The starting design is a nanobody directed at an anti-sigma factor antagonist from Pseudomonadota, and it sits across a group of target helices and their adjoining loops. All structures and effects described here are computed, and none rests on a binding measurement. Residues are numbered sequentially along each chain.

Target sequence: MDVKTSEQSGIKIVAVSGEVDLSTSPQVRDALLDCILGGSSVVVDLSQVAYIDSSGVASLVEAFQNAKSRGQGFALANVGETPLRVLQLARLDQVFVIHDAVDDAVSSMS

Starting nanobody: QVQLVESGGGLVQAGGSLRLSCTASGYSISGFILAWYRQAPGKERELVAAIFTETTTLYADSVKGRFTISRDNTKNTVSLQMDSLKPEDTAVYYCNALDVPRRPGYYRQFWGQGTQVTVSS

In the binder's CDR2, Phe52 rests on a hydrophobic patch formed by target Val57, Ala58, Val61 and Leu92, while binder Leu58 meets target Val95. From CDR1, Gly31 and Ile33 contact target Ser54. In CDR3, Leu98 lies against target Leu89 and Ala90, binder Val100 against target Asp53 and Val86, and binder Tyr107 against target Tyr51, Arg85, Val86 and Leu89. This design is the first lead.

## Candidate 1

T56D with P101L is predicted to impair binding severely. In the current lead, binder Thr56 touches target Val61 and Glu62, and the backbone of binder Pro101 hydrogen-bonds to target Tyr51. The candidate cannot be placed reliably. Repulsion between the new aspartate and target Glu62 is plausible, but the changes cannot be separated.

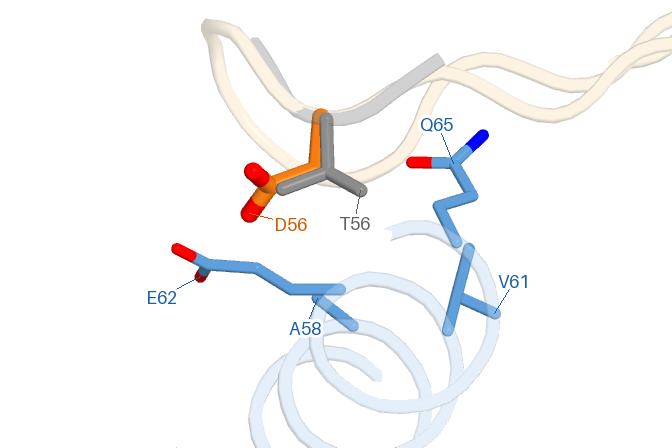
T56D is shown near target Ala58, Val61, Glu62 and Gln65, with the old side chain gray, the new one orange and target residues blue. Throughout, dashed lines are the polar contacts of just the one model drawn; the text goes by what most predictions agree on, which may be fewer bonds.

## Candidate 2

E54I with L98W is disfavored by the calculation. Binder position 54 has no stable contact in either form. Binder Trp98 keeps target Ala90 but trades Leu89 for Val57, and binder Tyr107 leaves target Val86. The bulky indole may disturb CDR3 packing, a cost that new polar contacts elsewhere apparently do not repay.

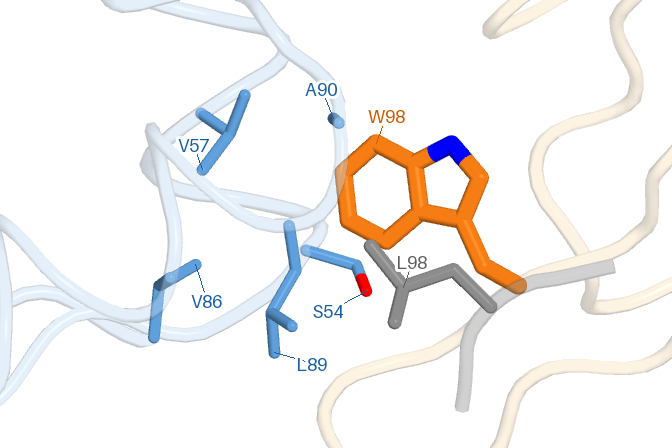
L98W is shown with target Ser54, Val57, Val86, Leu89 and Ala90.

## Candidate 3

With F52V and L58N, predicted binding is much weaker. No dependable pose emerges. Valine probably covers less of the hydrophobic patch than binder Phe52 does, and asparagine puts a polar amide where leucine meets target Val95.

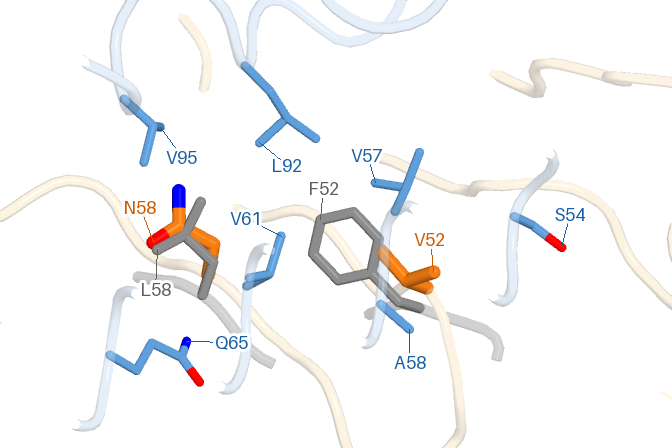
F52V and L58N are shown with target Ser54, Val57, Ala58, Val61, Gln65, Leu92 and Val95.

## Candidate 4

The candidate carrying L98F and Y107D is predicted to bind worse. Binder Phe98 retains the leucine's partners. Binder Asp107 forms a salt bridge with target Arg85 but gives up the tyrosine's broad packing, suggesting that the charge pair does not make up for lost nonpolar contact.

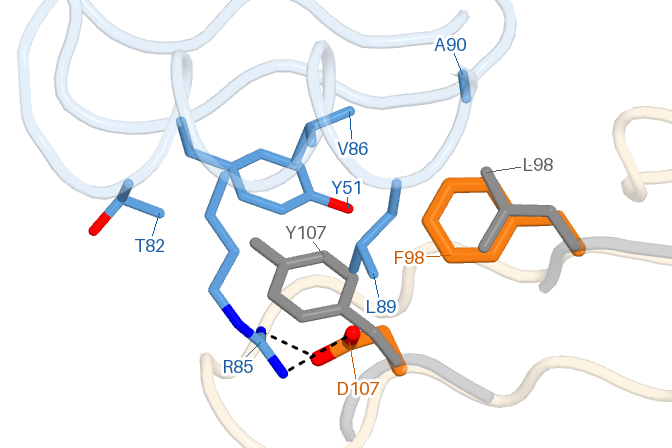
Y107D and L98F are shown with target Tyr51, Thr82, Arg85, Val86, Leu89 and Ala90.

## Candidate 5

F52R and L58W together are predicted to be highly damaging. The binding mode becomes uncertain, so the new contacts are unknown. In the earlier pose, arginine would bring charge to the nonpolar patch, and tryptophan might crowd target Val95.

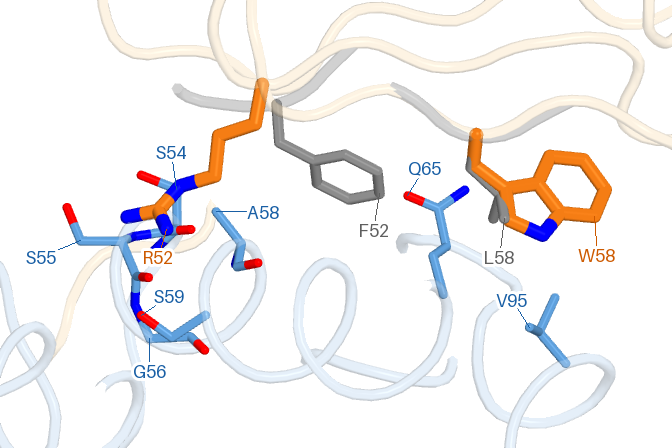
F52R and L58W are laid onto the earlier design's pose, with target Ser54, Ser55, Gly56, Ala58, Ser59, Gln65 and Val95.

## Candidate 6

G31E with L58I is predicted to impair binding. Binder Ile58 keeps target Val95 and adds Val61, but binder Glu31 only grazes target Ser54, to which the glycine backbone hydrogen-bonds. Losing that bond may outweigh the added packing.

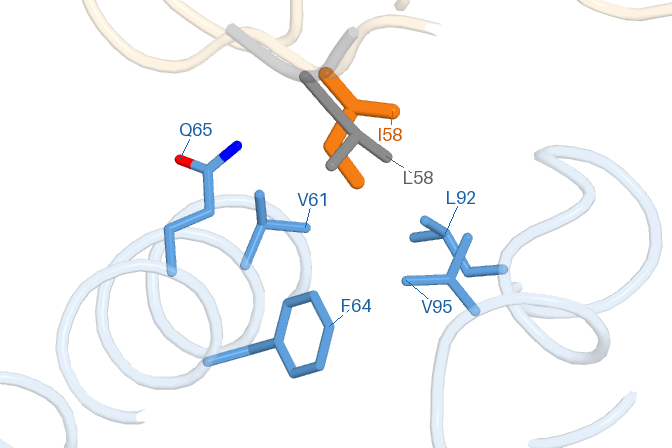
L58I is shown with target Val61, Phe64, Gln65, Leu92 and Val95.

## Candidate 7

G105S with Q109M is favored by the calculation, and both changes enter the current lead. Binder Met109 settles against target Leu89, which the glutamine hardly reaches, and its flexible nonpolar chain suits that leucine. Binder Ser105 has no steady contact, while binder Arg102 gains salt bridges with target Glu19 and Asp21. Either gain could contribute.

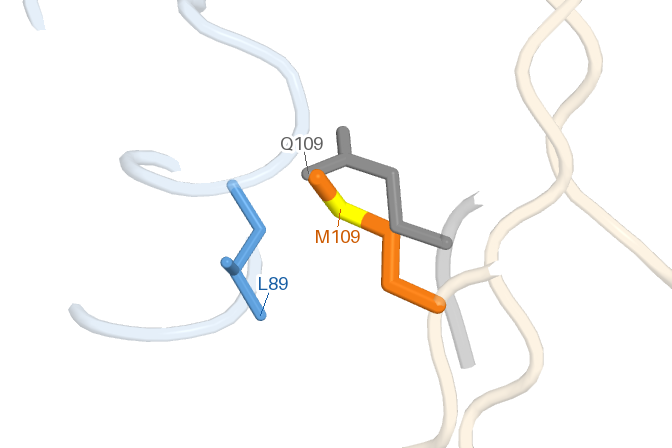
Q109M is shown with target Leu89.

## Candidate 8

Predicted binding is weaker with T57N and R102L. Binder position 57 keeps its backbone hydrogen bond to target Gln65. Binder Leu102 lies against target Glu19, Tyr51 and Ile52 but cannot form the arginine's salt bridges, probably a poor exchange beside an acidic loop. The bond from binder Gly31 to target Ser54 also disappears.

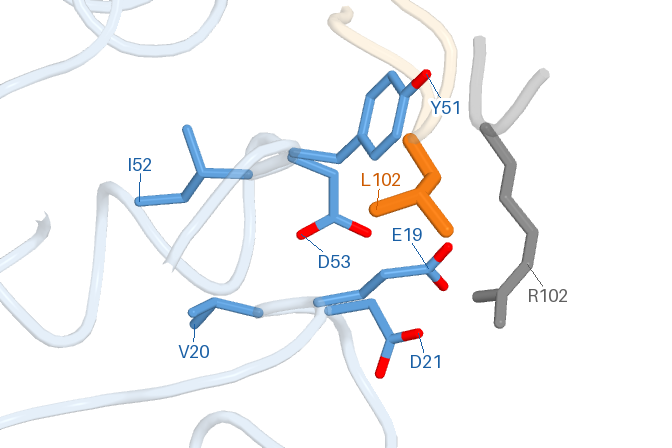
R102L is shown with target Glu19, Val20, Asp21, Tyr51, Ile52 and Asp53.

## Candidate 9

F52T with R102Y is strongly disfavored by the calculation. The complex has no trustworthy arrangement. The pair removes both the ring covering the hydrophobic patch and the charge facing target Glu19 and Asp21, and either loss could matter.

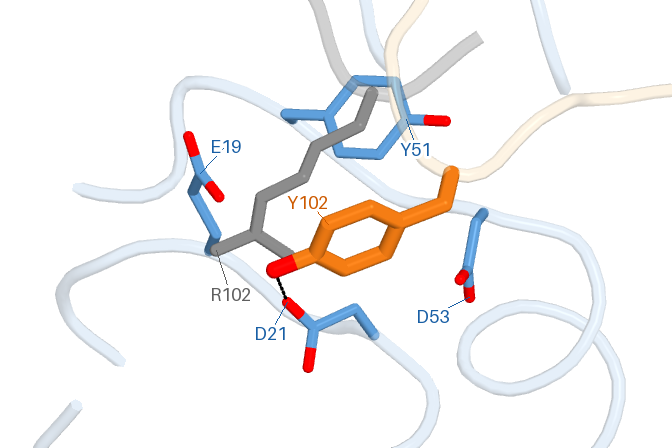
R102Y is shown with target Glu19, Asp21, Tyr51 and Asp53.

## Candidate 10

With V100L and P101V, the nanobody is predicted to bind worse. Binder Leu100 still touches target Asp53 and Val86 but lacks the valine's backbone hydrogen bond to target Tyr51, perhaps because the longer side chain shifts the loop. Binder position 101 only brushes that tyrosine before and after.

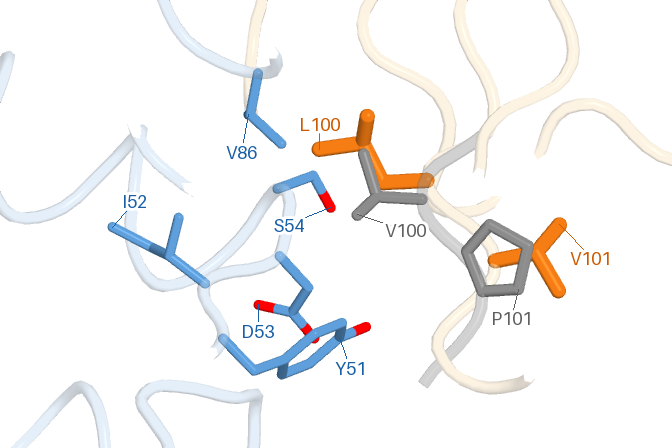
V100L and P101V are shown with target Tyr51, Ile52, Asp53, Ser54 and Val86.

## Candidate 11

T57A with P101T is predicted to improve binding, and both are carried forward. Binder Ala57 keeps the bond to target Gln65, which uses the binder's backbone, and binder Thr101 remains marginal. Elsewhere, binder Ile33 gains target Ala90, binder Leu58 gains target Val61, and the backbone of binder Phe52 bonds to target Ser54. Closer seating on the helices may explain the gain, although binder Arg102 loses its salt bridges.

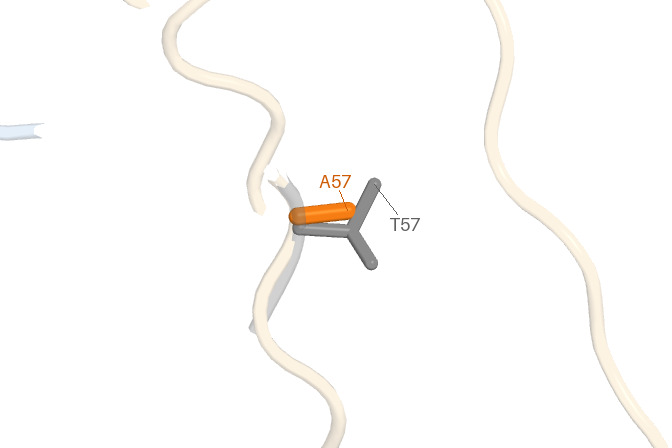
T57A is shown, with no target residue close enough to be drawn.

## Candidate 12

The calculation disfavors F52I with V100L. Binder Ile52 keeps target Val57 and Ala58 but loses Val61, Leu92 and the bond to Ser54. Binder Leu100 retains only target Val86. Both positions remain hydrophobic, so shape appears to matter as well as polarity.

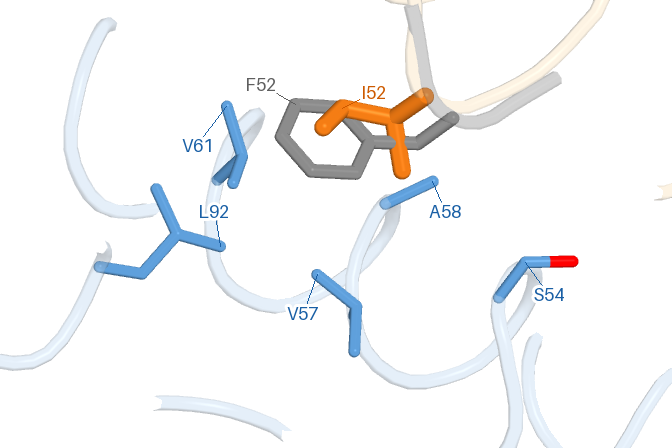
F52I is shown with target Ser54, Val57, Ala58, Val61 and Leu92.

## Candidate 13

G31Y and I33S make predicted binding far weaker. Binder Tyr31 preserves the backbone bond to target Ser54. Binder Ser33 scarcely reaches that serine and loses the isoleucine's contact with target Ala90, while binder Phe52 loses its backbone bond. A small polar residue at position 33 may leave a gap, though the tyrosine could also contribute.

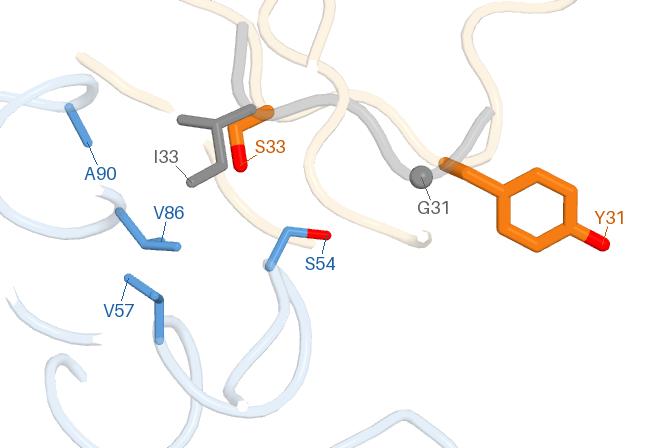
I33S and G31Y are shown with target Ser54, Val57, Val86 and Ala90.

## Candidate 14

F32W with V100A is predicted to be damaging. Neither aromatic residue at binder position 32 contacts the target steadily. Binder Ala100 makes a backbone-to-backbone bond with target Ser54 but loses the valine's bond to target Tyr51 and its packing against Asp53, Ser54 and Val86. A methyl group is probably too small for this site.

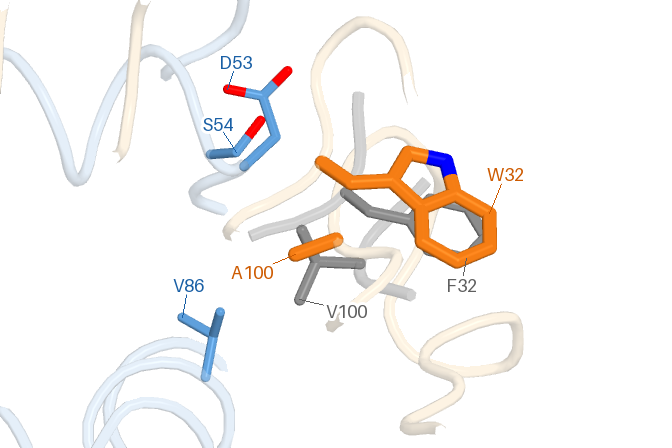
V100A and F32W are shown with target Asp53, Ser54 and Val86.

## Candidate 15

F32Q with P104N is predicted to be tolerated, with essentially no change, and the current lead stays. Binder Gln32 just reaches target Ser54, binder Asn104 loses the proline's contact with target Thr82, and binder Arg103 gains a salt bridge with target Asp21. These effects may be minor or may cancel.

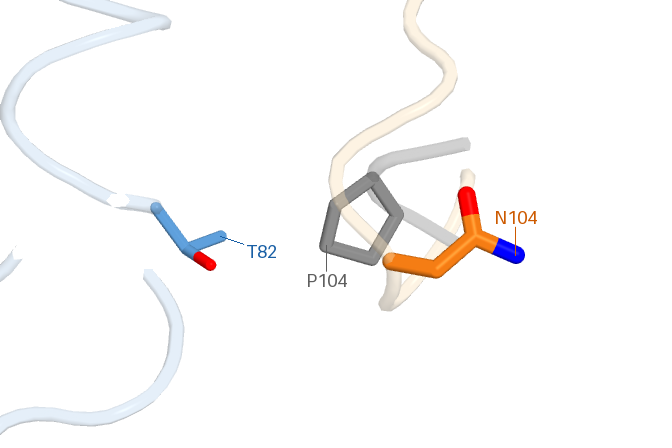
P104N is shown with target Thr82.

## Candidate 16

The candidate with I33V and F52W is predicted to bind far worse. It finds no well-defined position on the target. Valine shortens a side chain that meets target Ser54 and Ala90, and tryptophan may be too large for the space that phenylalanine fills.

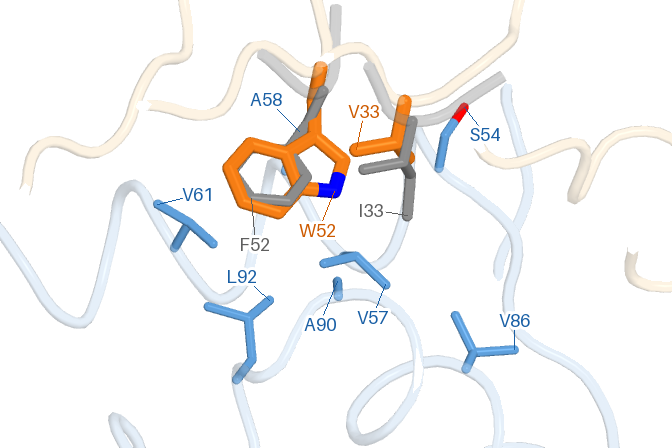
F52W and I33V are shown with target Ser54, Val57, Ala58, Val61, Val86, Ala90 and Leu92.

## Candidate 17

S30R with Y107P is predicted to be advantageous, and both changes are kept. Binder position 30 has no lasting contact before or after. Binder Pro107 retains target Val86 and Leu89 while leaving Arg85, and binder Ile33 shifts from target Ala90 to Val57. The contacts do not explain the gain, although proline might stiffen CDR3 while preserving nonpolar packing.

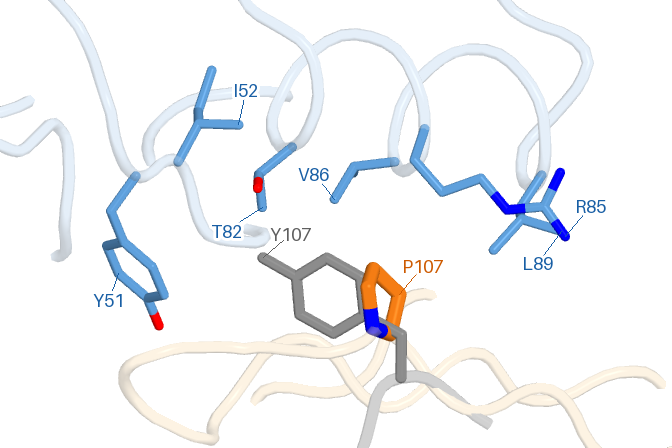
Y107P is shown with target Tyr51, Ile52, Thr82, Arg85, Val86 and Leu89.

## The resulting design

Candidate 17 is the best design overall, combining S30R, T57A, P101T, G105S, Y107P and Q109M. Its interface is modelled with confidence, and its predicted binding is far stronger than that of the starting design.

Final nanobody: QVQLVESGGGLVQAGGSLRLSCTASGYSIRGFILAWYRQAPGKERELVAAIFTETTALYADSVKGRFTISRDNTKNTVSLQMDSLKPEDTAVYYCNALDVTRRPSYPRMFWGQGTQVTVSS

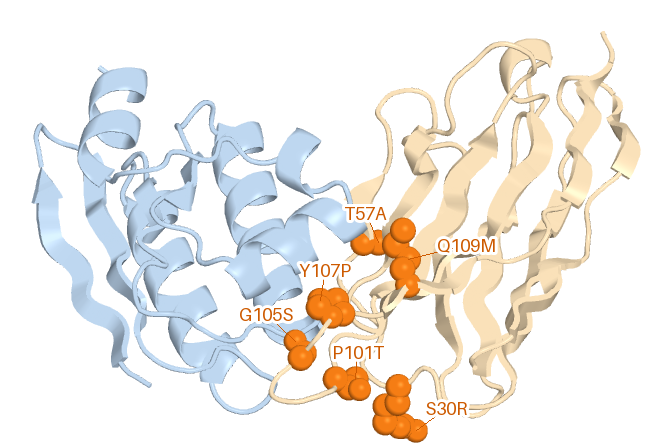
The whole final complex is shown with the target pale blue, the binder pale orange and side chains that differ from the start as orange spheres.

## What the target wants from a binder

The predictions favor closely fitted nonpolar side chains over the target's helices. Binder Phe52 covers target Val57, Ala58, Val61 and Leu92, supported by binder Ile33 and Leu58. Binder Leu98, Val100, Pro107 and Met109 together cover target Val86, Leu89 and Ala90. Backbone hydrogen bonds link binder positions 31 and 52 to target Ser54, position 57 to target Gln65, and position 100 to target Tyr51. A CDR3 arginine suits target Glu19 and Asp21, a role Arg103 fills in the final design, although one favored candidate loses such salt bridges.

Because every change comes paired with another, preferences at single positions remain inferences. The calculation disfavors every candidate that replaces binder Phe52, shrinks Ile33, puts an aromatic residue at 98, or lengthens or shortens Val100, as well as those with aspartate at 56 or 107. It favors designs that keep this hydrophobic core and its backbone bonds while adding nonpolar contact around target Leu89.